The starting design is an antibody Fv that sits, mainly through VH CDR-H2 and CDR-H3, on two helices and the neighbouring loops of a putative regulator of Ras-like GTPase activity (Roadblock/LC7/MglB family) from Rhodanobacteraceae. All structures and rankings here come from computation, so any statement about binding is a prediction rather than a measurement.

Target: MSKVRPAKLSRELARKVLEGYGEVAGVQCAVLFSSDGFEIASHAADAAASARLAAIGSSLAALGTALAGEAGLGDFERTTIESNGGAVTIMRVGSSRSMSLAVVAGKDAVLGQLLWATQRCCQALAKLLDP

Starting design: VH: EVQLVESGGGLVQPGGSLRLSCAASGFTLDEYIMHWVRQAPGKGLEWVGWIFSKADLTNYADSVKGRFTISADTSKNTAYLQMNSLRAEDTAVYYCARNHERLDPYKQSNLYIGYWGQGTLVTVSS VL: DIQMTQSPSSLSASVGDRVTITCRASQDIGDDLAWYQQKPGKAPKLLIYSADKLQSGVPSRFSGSGSGTDFTLTISSLQPEDFATYYCQQGFGLPLTFGQGTKVEIK

In silico complex, binder last:
């Protein structure tokens, strides 16, 4: 049996989905990753930075899952970290594969638009990757 | 009994527009990458672009990027090629084609063309 | 772009001959290579995919081999219905690209 990770062609297609959503105003970086911190696809200027974001994002999602479970709230869906330089949103992608999308946006991004665009991106990725 | 039937070809002046249709039967269109390939008279094959309609993904050859748009209507099981700003060098037989294998994200899949339509001729001439 | 170069551009052969057509990629494409047959006035038809796998319904006299940059299509015993133009195509990268074609004529 193959590993849980998507095959090469599907990772290339996921990158194209991310590129389309990278054109949303204020988005600097988008990274799709697995629960073990594997970078599945990214749209970023710096490949080393996207790999680090995948690793950090997977740890944050794991902590979010643990916190939601301890609080009796069920499964992790998303988290948003707002700062004076912008925001990072991490959302769960699909239901069967434990994948997440991290999106980094600058200070001029409108948070509601960012969340909406990130959700649409997650839906497209799930249609591609979550059979 | 996979079938692909192109239509909409014809004569058009430079700068004009034309929409080609590809009616598919024997399979569900959004399960496969769909290609357009063209062949100028007496020449070889040139890939034009693709669509994977399930995820609303398209890709285009540089020669047509910005001028051509590939789309699909899954309720009609039909793909489309909208051609704008046509040039004499766009004169060709245009083939609609289905990728060989269904896209499975966790199995190796390659970009081979398993089935071709009969083609429709587009002539761009003053 | 990955360039695909076929050799020869044309050939003539007799019924029963073994025919070999080669295709060279400008970079390593693994086994991501397909072969197509096109008869005059008809659409292309897939013969071989993944360099060496025979498409369903294609006669067993057709075979493919190779990997990396050098690929071969072989017709073990040429038949009158095999006169056609043959194209290779790489599926490794975008844009998808085809060889220029090899015309096979029967003597």
């Amino acid at each position: 049996m193959s590993k849980v990770r998507p095959a090469k062609l599907s990772r290339e297609l996921a990158r194209k989905v991310l590129e389309g959503y990278g054109e949303v105003a204020g988005v600097q970086c988008a990274v799709l990753f697995s629960s073990d911190g594997f970078e599945i696809a990214s749209h970023a200027a710096d490949a080393a930075a996207s790999a680090r974001l995948a690793a950090i994002g997977s740890s944050l999602a794991a902590l979010g899952t643990a916190l939601a479970g301890e609080a009796g709230l069920g499964d992790f869906e998303r988290t948003t970290i707002e700062s004076n330089g912008g925001a990072v949103t991490i959302m769960r992608v699909g239901s069967s594969r434990s994948m997440s999308l991290a999106v980094v946006a600058g200070k001029d991004a409108v948070l509601g638009q960012l969340l909406w665009a990130t959700q649409r991106c997650c839906q497209a990725l799930a249609k591609l990757l979550d059979p | 009994e996979v079938q692909l039937v192109e239509s909409g070809g014809g004569l058009v002046q430079p700068g004009g527009s034309l929409r080609l249709s590809c009616a598919a039967s024997g399979f569900t269109l959004d399960e496969y990458i769909m290609h357009w390939v063209r062949q100028a008279p007496g020449k070889g094959l040139e890939w034009v672009g693709w669509i994977f309609s399930k995820a609303d993904l398209t890709n285009y050859a540089d020669s047509v990027k910005g001028r051509f748009t590939i789309s699909a209507d899954t309720s009609k099981n039909t793909a489309y090629l909208q051609m704008n700003s046509l040039r004499a060098e766009d004169t060709a037989v245009y083939y609609c084609a289905r990728n060989h294998e269904r896209l499975d994200p966790y199995k190796q899949s390659n970009l081979y063309i398993g089935y071709w339509g009969q083609g429709t001729l587009v002539t761009v001439s003053s | 772009d990955i360039q695909m170069t076929q050799s020869p551009s044309s050939l003539s052969a007799s019924v029963g001959d073994r025919v070999t057509i080669t295709c060279r990629a400008s970079q390593d494409i693994g086994d991501d290579l397909a072969w197509y047959q096109q008869k005059p006035g008809k659409a292309p038809k897939l013969l071989i995919y993944s360099a060496d796998k025979l498409q369903s319904g294609v006669p067993s006299r057709f075979s493919g081999s190779g990997s990396g940059t050098d690929f071969t299509l072989t017709i073990s015993s040429l038949q009158p219905e095999d006169f056609a133009t043959y194209y290779c195509q790489q599926g490794f990268g975008l844009p998808l690209t085809f060889g220029q074609g090899t015309k096979v004529e029967i003597k």

Numbering is sequential along each chain. Binder residues are marked VH or VL, and unmarked residues belong to the target. VH Trp50, VH Phe52 and VH Leu57 cover helical residues Leu13, Lys16, Val17 and Leu128. CDR-H3 rests on Leu9 and reaches the loops near both ends of the target chain.

The first mutant changes VH Leu111, which lies against Leu9, to Met. It ranks far lower than the starting design and is dropped. No reliable pose emerges, suggesting that this spot suits branched leucine better than flexible methionine.

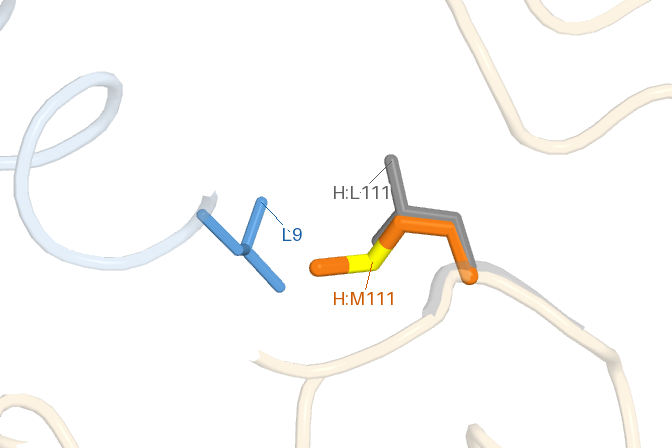
VH Leu111 to Met beside Leu9, overlaid on the earlier pose, with the old side chain gray, the new one orange and target residues blue. Here and below, any dashes link polar atoms that lie close in one sampled model; the text counts only contacts that most of the models share.

VH Lys107 to Val and VH Gln108 to Glu together replace two residues that only graze Ala7. This mutant ranks higher and becomes the working design. VH Val107 remains peripheral, while VH Glu108 packs against Ala7 and hydrogen-bonds to the Lys8 backbone. That bond may steady the loop, although neither substitution is tested alone.

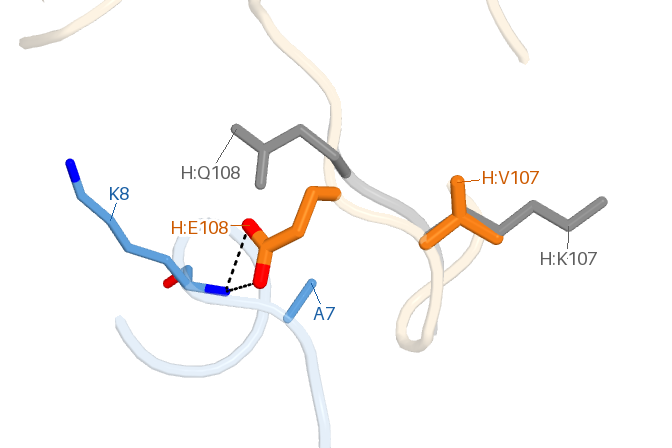
VH Gln108 to Glu and VH Lys107 to Val, with Ala7 and Lys8.

Next, VH Ile33 to Pro is paired with VH Tyr106 to Gly. The isoleucine brushes Leu9, while the tyrosine lies against Val4, Arg5, Pro6 and Arg97 and hydrogen-bonds to the Leu129 backbone. The pair ranks far below the working design, with no dependable pose. Losing the ring probably removes an anchor, but proline could also distort CDR-H1.

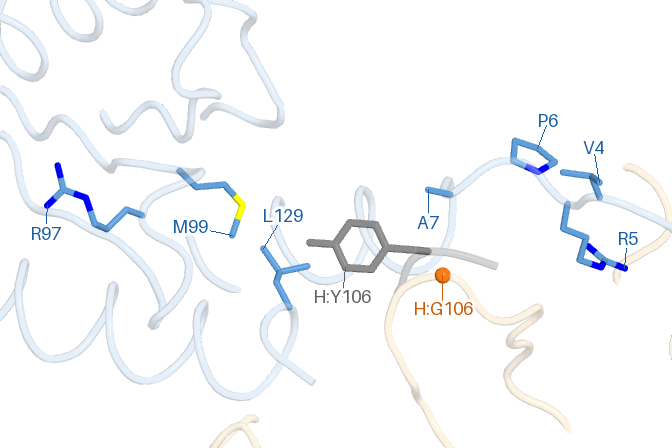
VH Tyr106 to Gly, with Val4, Arg5, Pro6, Arg97 and Leu129.

VH Val107 to Leu lengthens a side chain that scarcely meets Ala7. The ranking falls sharply, and valine stays. No pose is predicted with confidence, and so slight an original contact does not explain why.

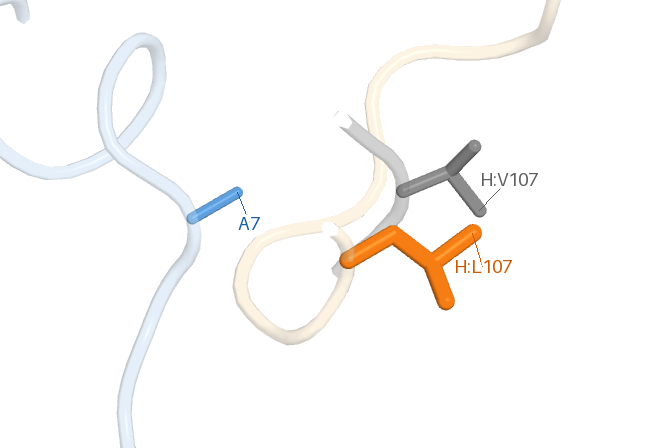
VH Val107 to Leu beside Ala7.

VH Leu103 to Tyr alters a residue resting on Leu9. The mutant ranks higher and is carried forward. The tyrosine contacts Ser10, Leu13 and Leu128 and hydrogen-bonds to the Leu128 backbone. Its ring and hydroxyl likely help by bridging the two helices.

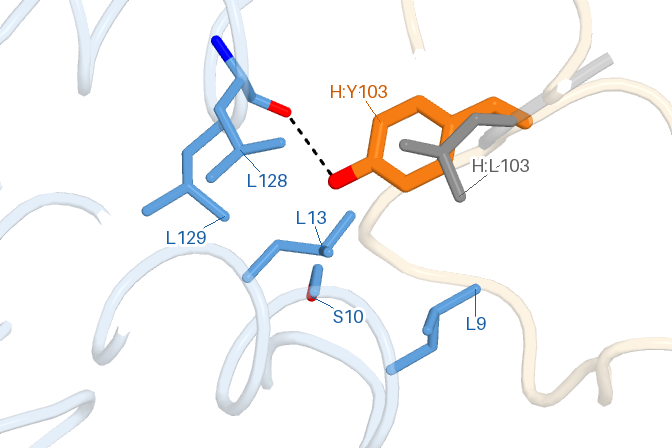
VH Leu103 to Tyr, with Leu9, Ser10, Leu13 and Leu128.

VH Trp50 to Val shrinks a side chain that covers Leu13. It ranks above the working design and replaces it. Valine makes no lasting target contact, but VL Leu94 now lies against Lys16 and hydrogen-bonds to it through its own backbone. The smaller residue may let VL settle closer.

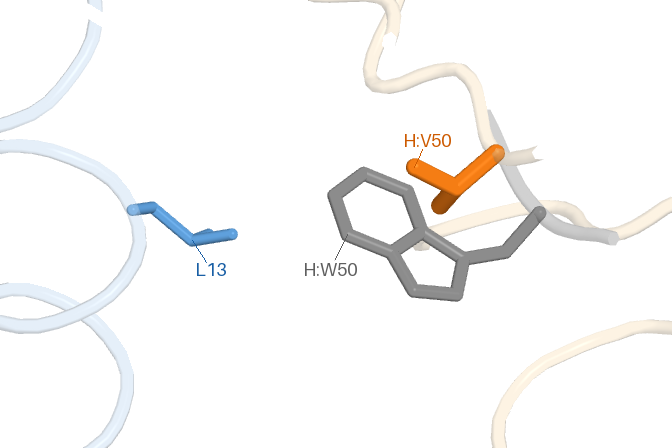
VH Trp50 to Val beside Leu13.

In VH Ser109 to Gln, the original residue is only just within reach of Leu9. The ranking is essentially unchanged, and serine is retained. Glutamine does pack against Leu9, but this contact alone apparently adds little.

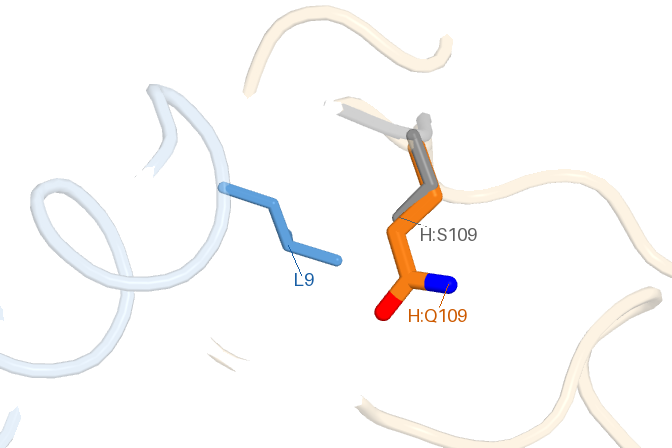
VH Ser109 to Gln beside Leu9.

Another mutant combines VH Leu57 to Ile, VH Tyr103 to Met, VH Ser109 to Asp and VL Gly93 to Asn. The leucine contacts Leu13, Val17 and Leu128, the tyrosine bridges the helices, and the serine and glycine skim Leu9 and Glu12, respectively. It ranks about level and is not adopted. VH Ile57 loses Leu13, and VH Met103 contacts Leu9 and Ser10 without the hydrogen bond. New packing may compensate: VL Asn93 on Glu12, VH Asn59 on Lys16 and VH Tyr106 on Leu129.

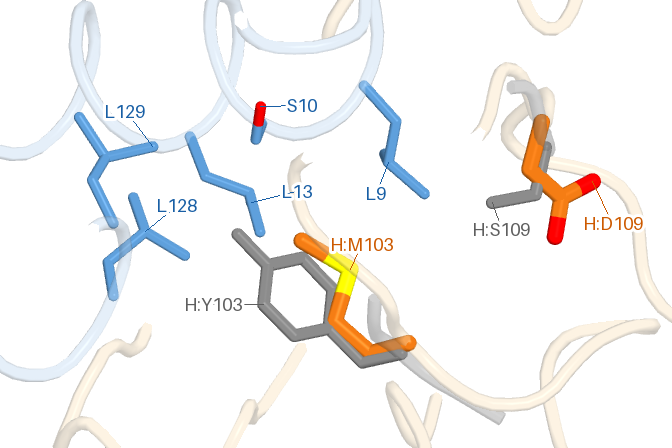
VH Tyr103 to Met and VH Ser109 to Asp, with Leu9, Ser10, Leu13 and Leu128.

VH Ile33 to Val, VH Pro105 to Glu, VH Tyr106 to Arg and VH Ser109 to Val come together. The isoleucine by now packs on Leu9, which the serine grazes, and the tyrosine holds its loop contacts. The proline contacts Leu129 and Pro131, and its backbone hydrogen-bonds to Ala7 and Ser10. The combination ranks much lower and is discarded. VH Glu105 keeps those contacts and adds a salt bridge to Arg97, and VH Val109 packs on Leu9. However, VH Val33 leaves Leu9, and VH Arg106 only brushes Ala7 and Arg97. The missing ring is a plausible cause, perhaps compounded by a positive charge near Arg97.

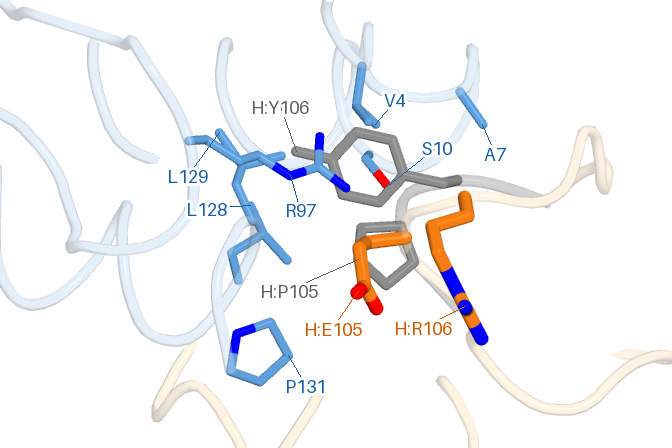
VH Pro105 to Glu and VH Tyr106 to Arg, with Val4, Ala7, Ser10, Arg97, Leu129 and Pro131.

VL Pro95 to Asp changes a residue with no persistent target contact. The mutant ranks neither higher nor lower, so proline remains. Aspartate also stays clear of the target. VH Asn59 gains a hydrogen bond to Lys16 as VL Leu94 loses one, possibly an even exchange.

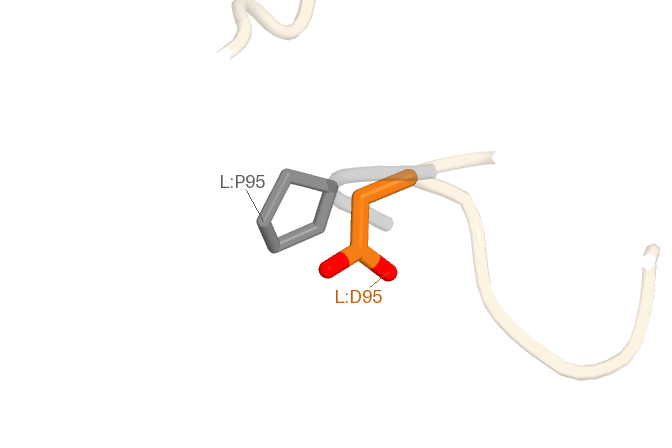
VL Pro95 to Asp, with no target residue near enough to show.

VH Asn59 to Ser, VH Tyr106 to Phe, VH Val107 to Arg and VH Ser109 to Tyr form the next mutant. Apart from the extensively engaged VH Tyr106, the old residues just graze Lys16, Ala7 and Leu9, respectively. It ranks far lower and is set aside. VH Tyr109 packs on Leu9, but VH Phe106 retains only Arg5 and Pro6 and cannot hydrogen-bond to Leu129. The hydroxyl may therefore matter, although position 107 of VH has already proved sensitive and could share the blame.

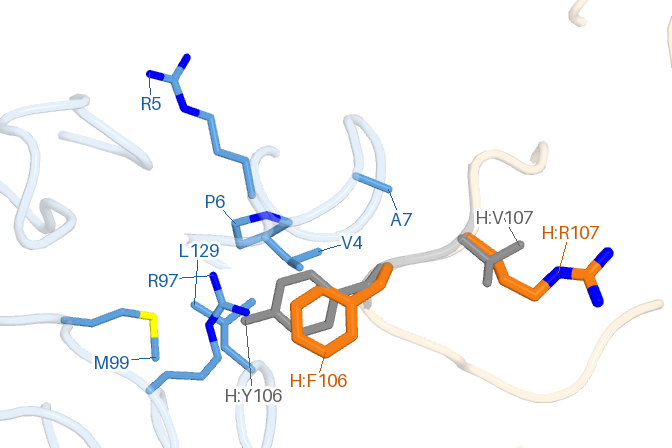
VH Tyr106 to Phe and VH Val107 to Arg, with Val4, Arg5, Pro6, Ala7, Arg97 and Leu129.

VH Asp56 to Asn neutralizes a residue salt-bridged to Lys127. The ranking holds steady, and the working design stands. Asparagine hardly reaches Lys127, which suggests that the bridge contributes little, as is common for exposed charge pairs.

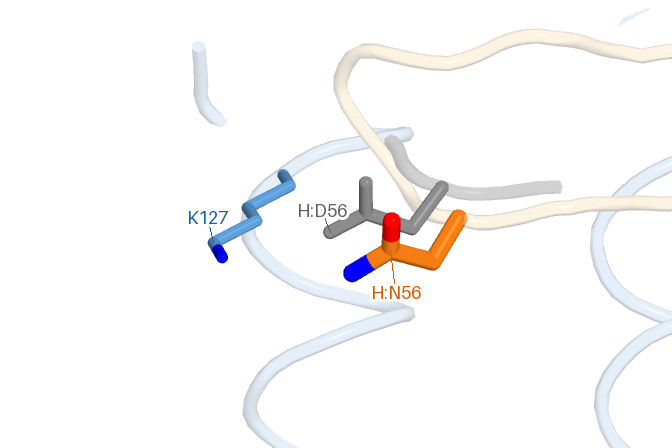
VH Asp56 to Asn beside Lys127.

VH Ala55 to Leu accompanies VL Phe92 to Leu. The alanine sits against Lys127 and Leu128, and the phenylalanine has no stable target contact. This pair ranks lower and is not kept. VH Leu55 retains both neighbours and VL Leu92 brushes Glu12, but VH Phe52 and VH Leu57 lose Leu128, and the VH Asp56 salt bridge breaks. Leucine's shape may push CDR-H2 off the helix, though the VL substitution could contribute.

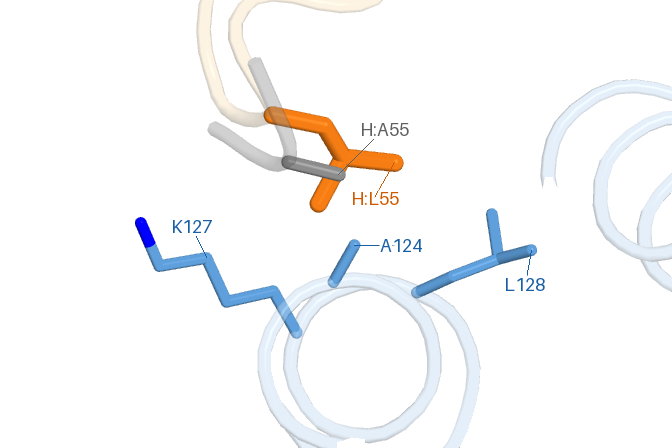
VH Ala55 to Leu, with Ala124, Lys127 and Leu128.

A further mutant carries VH Val50 to Trp, VH Ala55 to Ile, VH Ser109 to Gln and VL Gly91 to Ala. The valine and glycine make no steady contact, the alanine meets Lys127 and Leu128, and the serine skims Leu9. It ranks higher and becomes the working design. VH Trp50 regains Leu13, VH Ile55 extends to Ala124, and VH Gln109 packs on Leu9, while VL Ala91 stays off the target. VH Leu57 trades Leu128 for Lys16, and the VH Asp56 salt bridge and VL Leu94 hydrogen bond disappear. Broader nonpolar packing may outweigh these losses, but no single substitution can be credited.

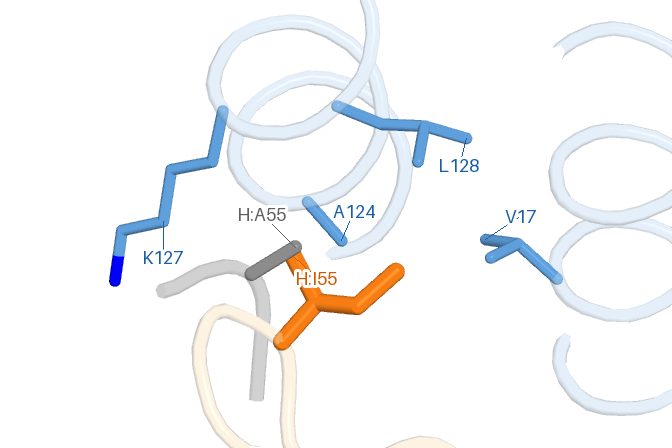
VH Ala55 to Ile, with Val17, Ala124, Lys127 and Leu128.

This design is the best overall and ranks far higher than the start, with a confidently predicted interface. It carries VH Ile55, VH Tyr103, VH Val107, VH Glu108, VH Gln109 and VL Ala91, with VH Trp50 restored.

Final design: VH: EVQLVESGGGLVQPGGSLRLSCAASGFTLDEYIMHWVRQAPGKGLEWVGWIFSKIDLTNYADSVKGRFTISADTSKNTAYLQMNSLRAEDTAVYYCARNHERYDPYVEQNLYIGYWGQGTLVTVSS VL: DIQMTQSPSSLSASVGDRVTITCRASQDIGDDLAWYQQKPGKAPKLLIYSADKLQSGVPSRFSGSGSGTDFTLTISSLQPEDFATYYCQQAFGLPLTFGQGTKVEIK

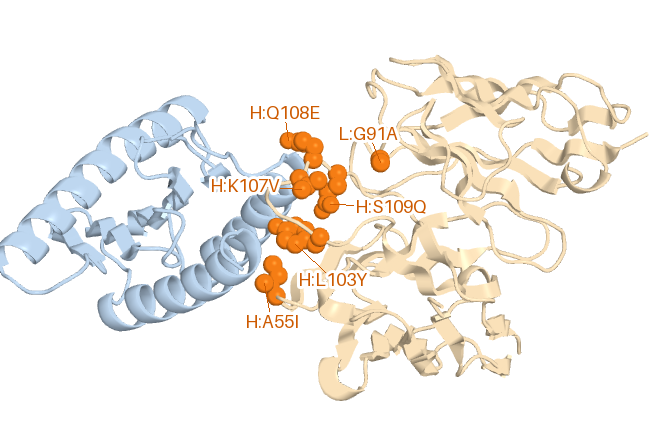
The final complex, with the target pale blue, the binder pale orange and side chains that differ from the start as orange spheres.

The predictions favor nonpolar cover for the target's helices: VH Leu111 on Leu9, VH Ile33 and VH Leu57 around Leu13, and VH Phe52 and VH Ile55 around Leu128. Position 50 of VH accepts Val or Trp, depending on context. They also favor hydrogen bonds to the target backbone, from VH Tyr103 to Leu128, VH Tyr106 to Leu129, VH Glu108 to Lys8 and the VH Pro105 main chain to Ala7. The final model includes a salt bridge from VL Asp32 to Lys8, whereas the one to Lys127 appears dispensable. Substitutions to avoid are VH Leu111 to Met, VH Val107 to Leu and probably any replacement of VH Tyr106, since every mutant lacking that tyrosine ranks far lower, though each also carries other changes.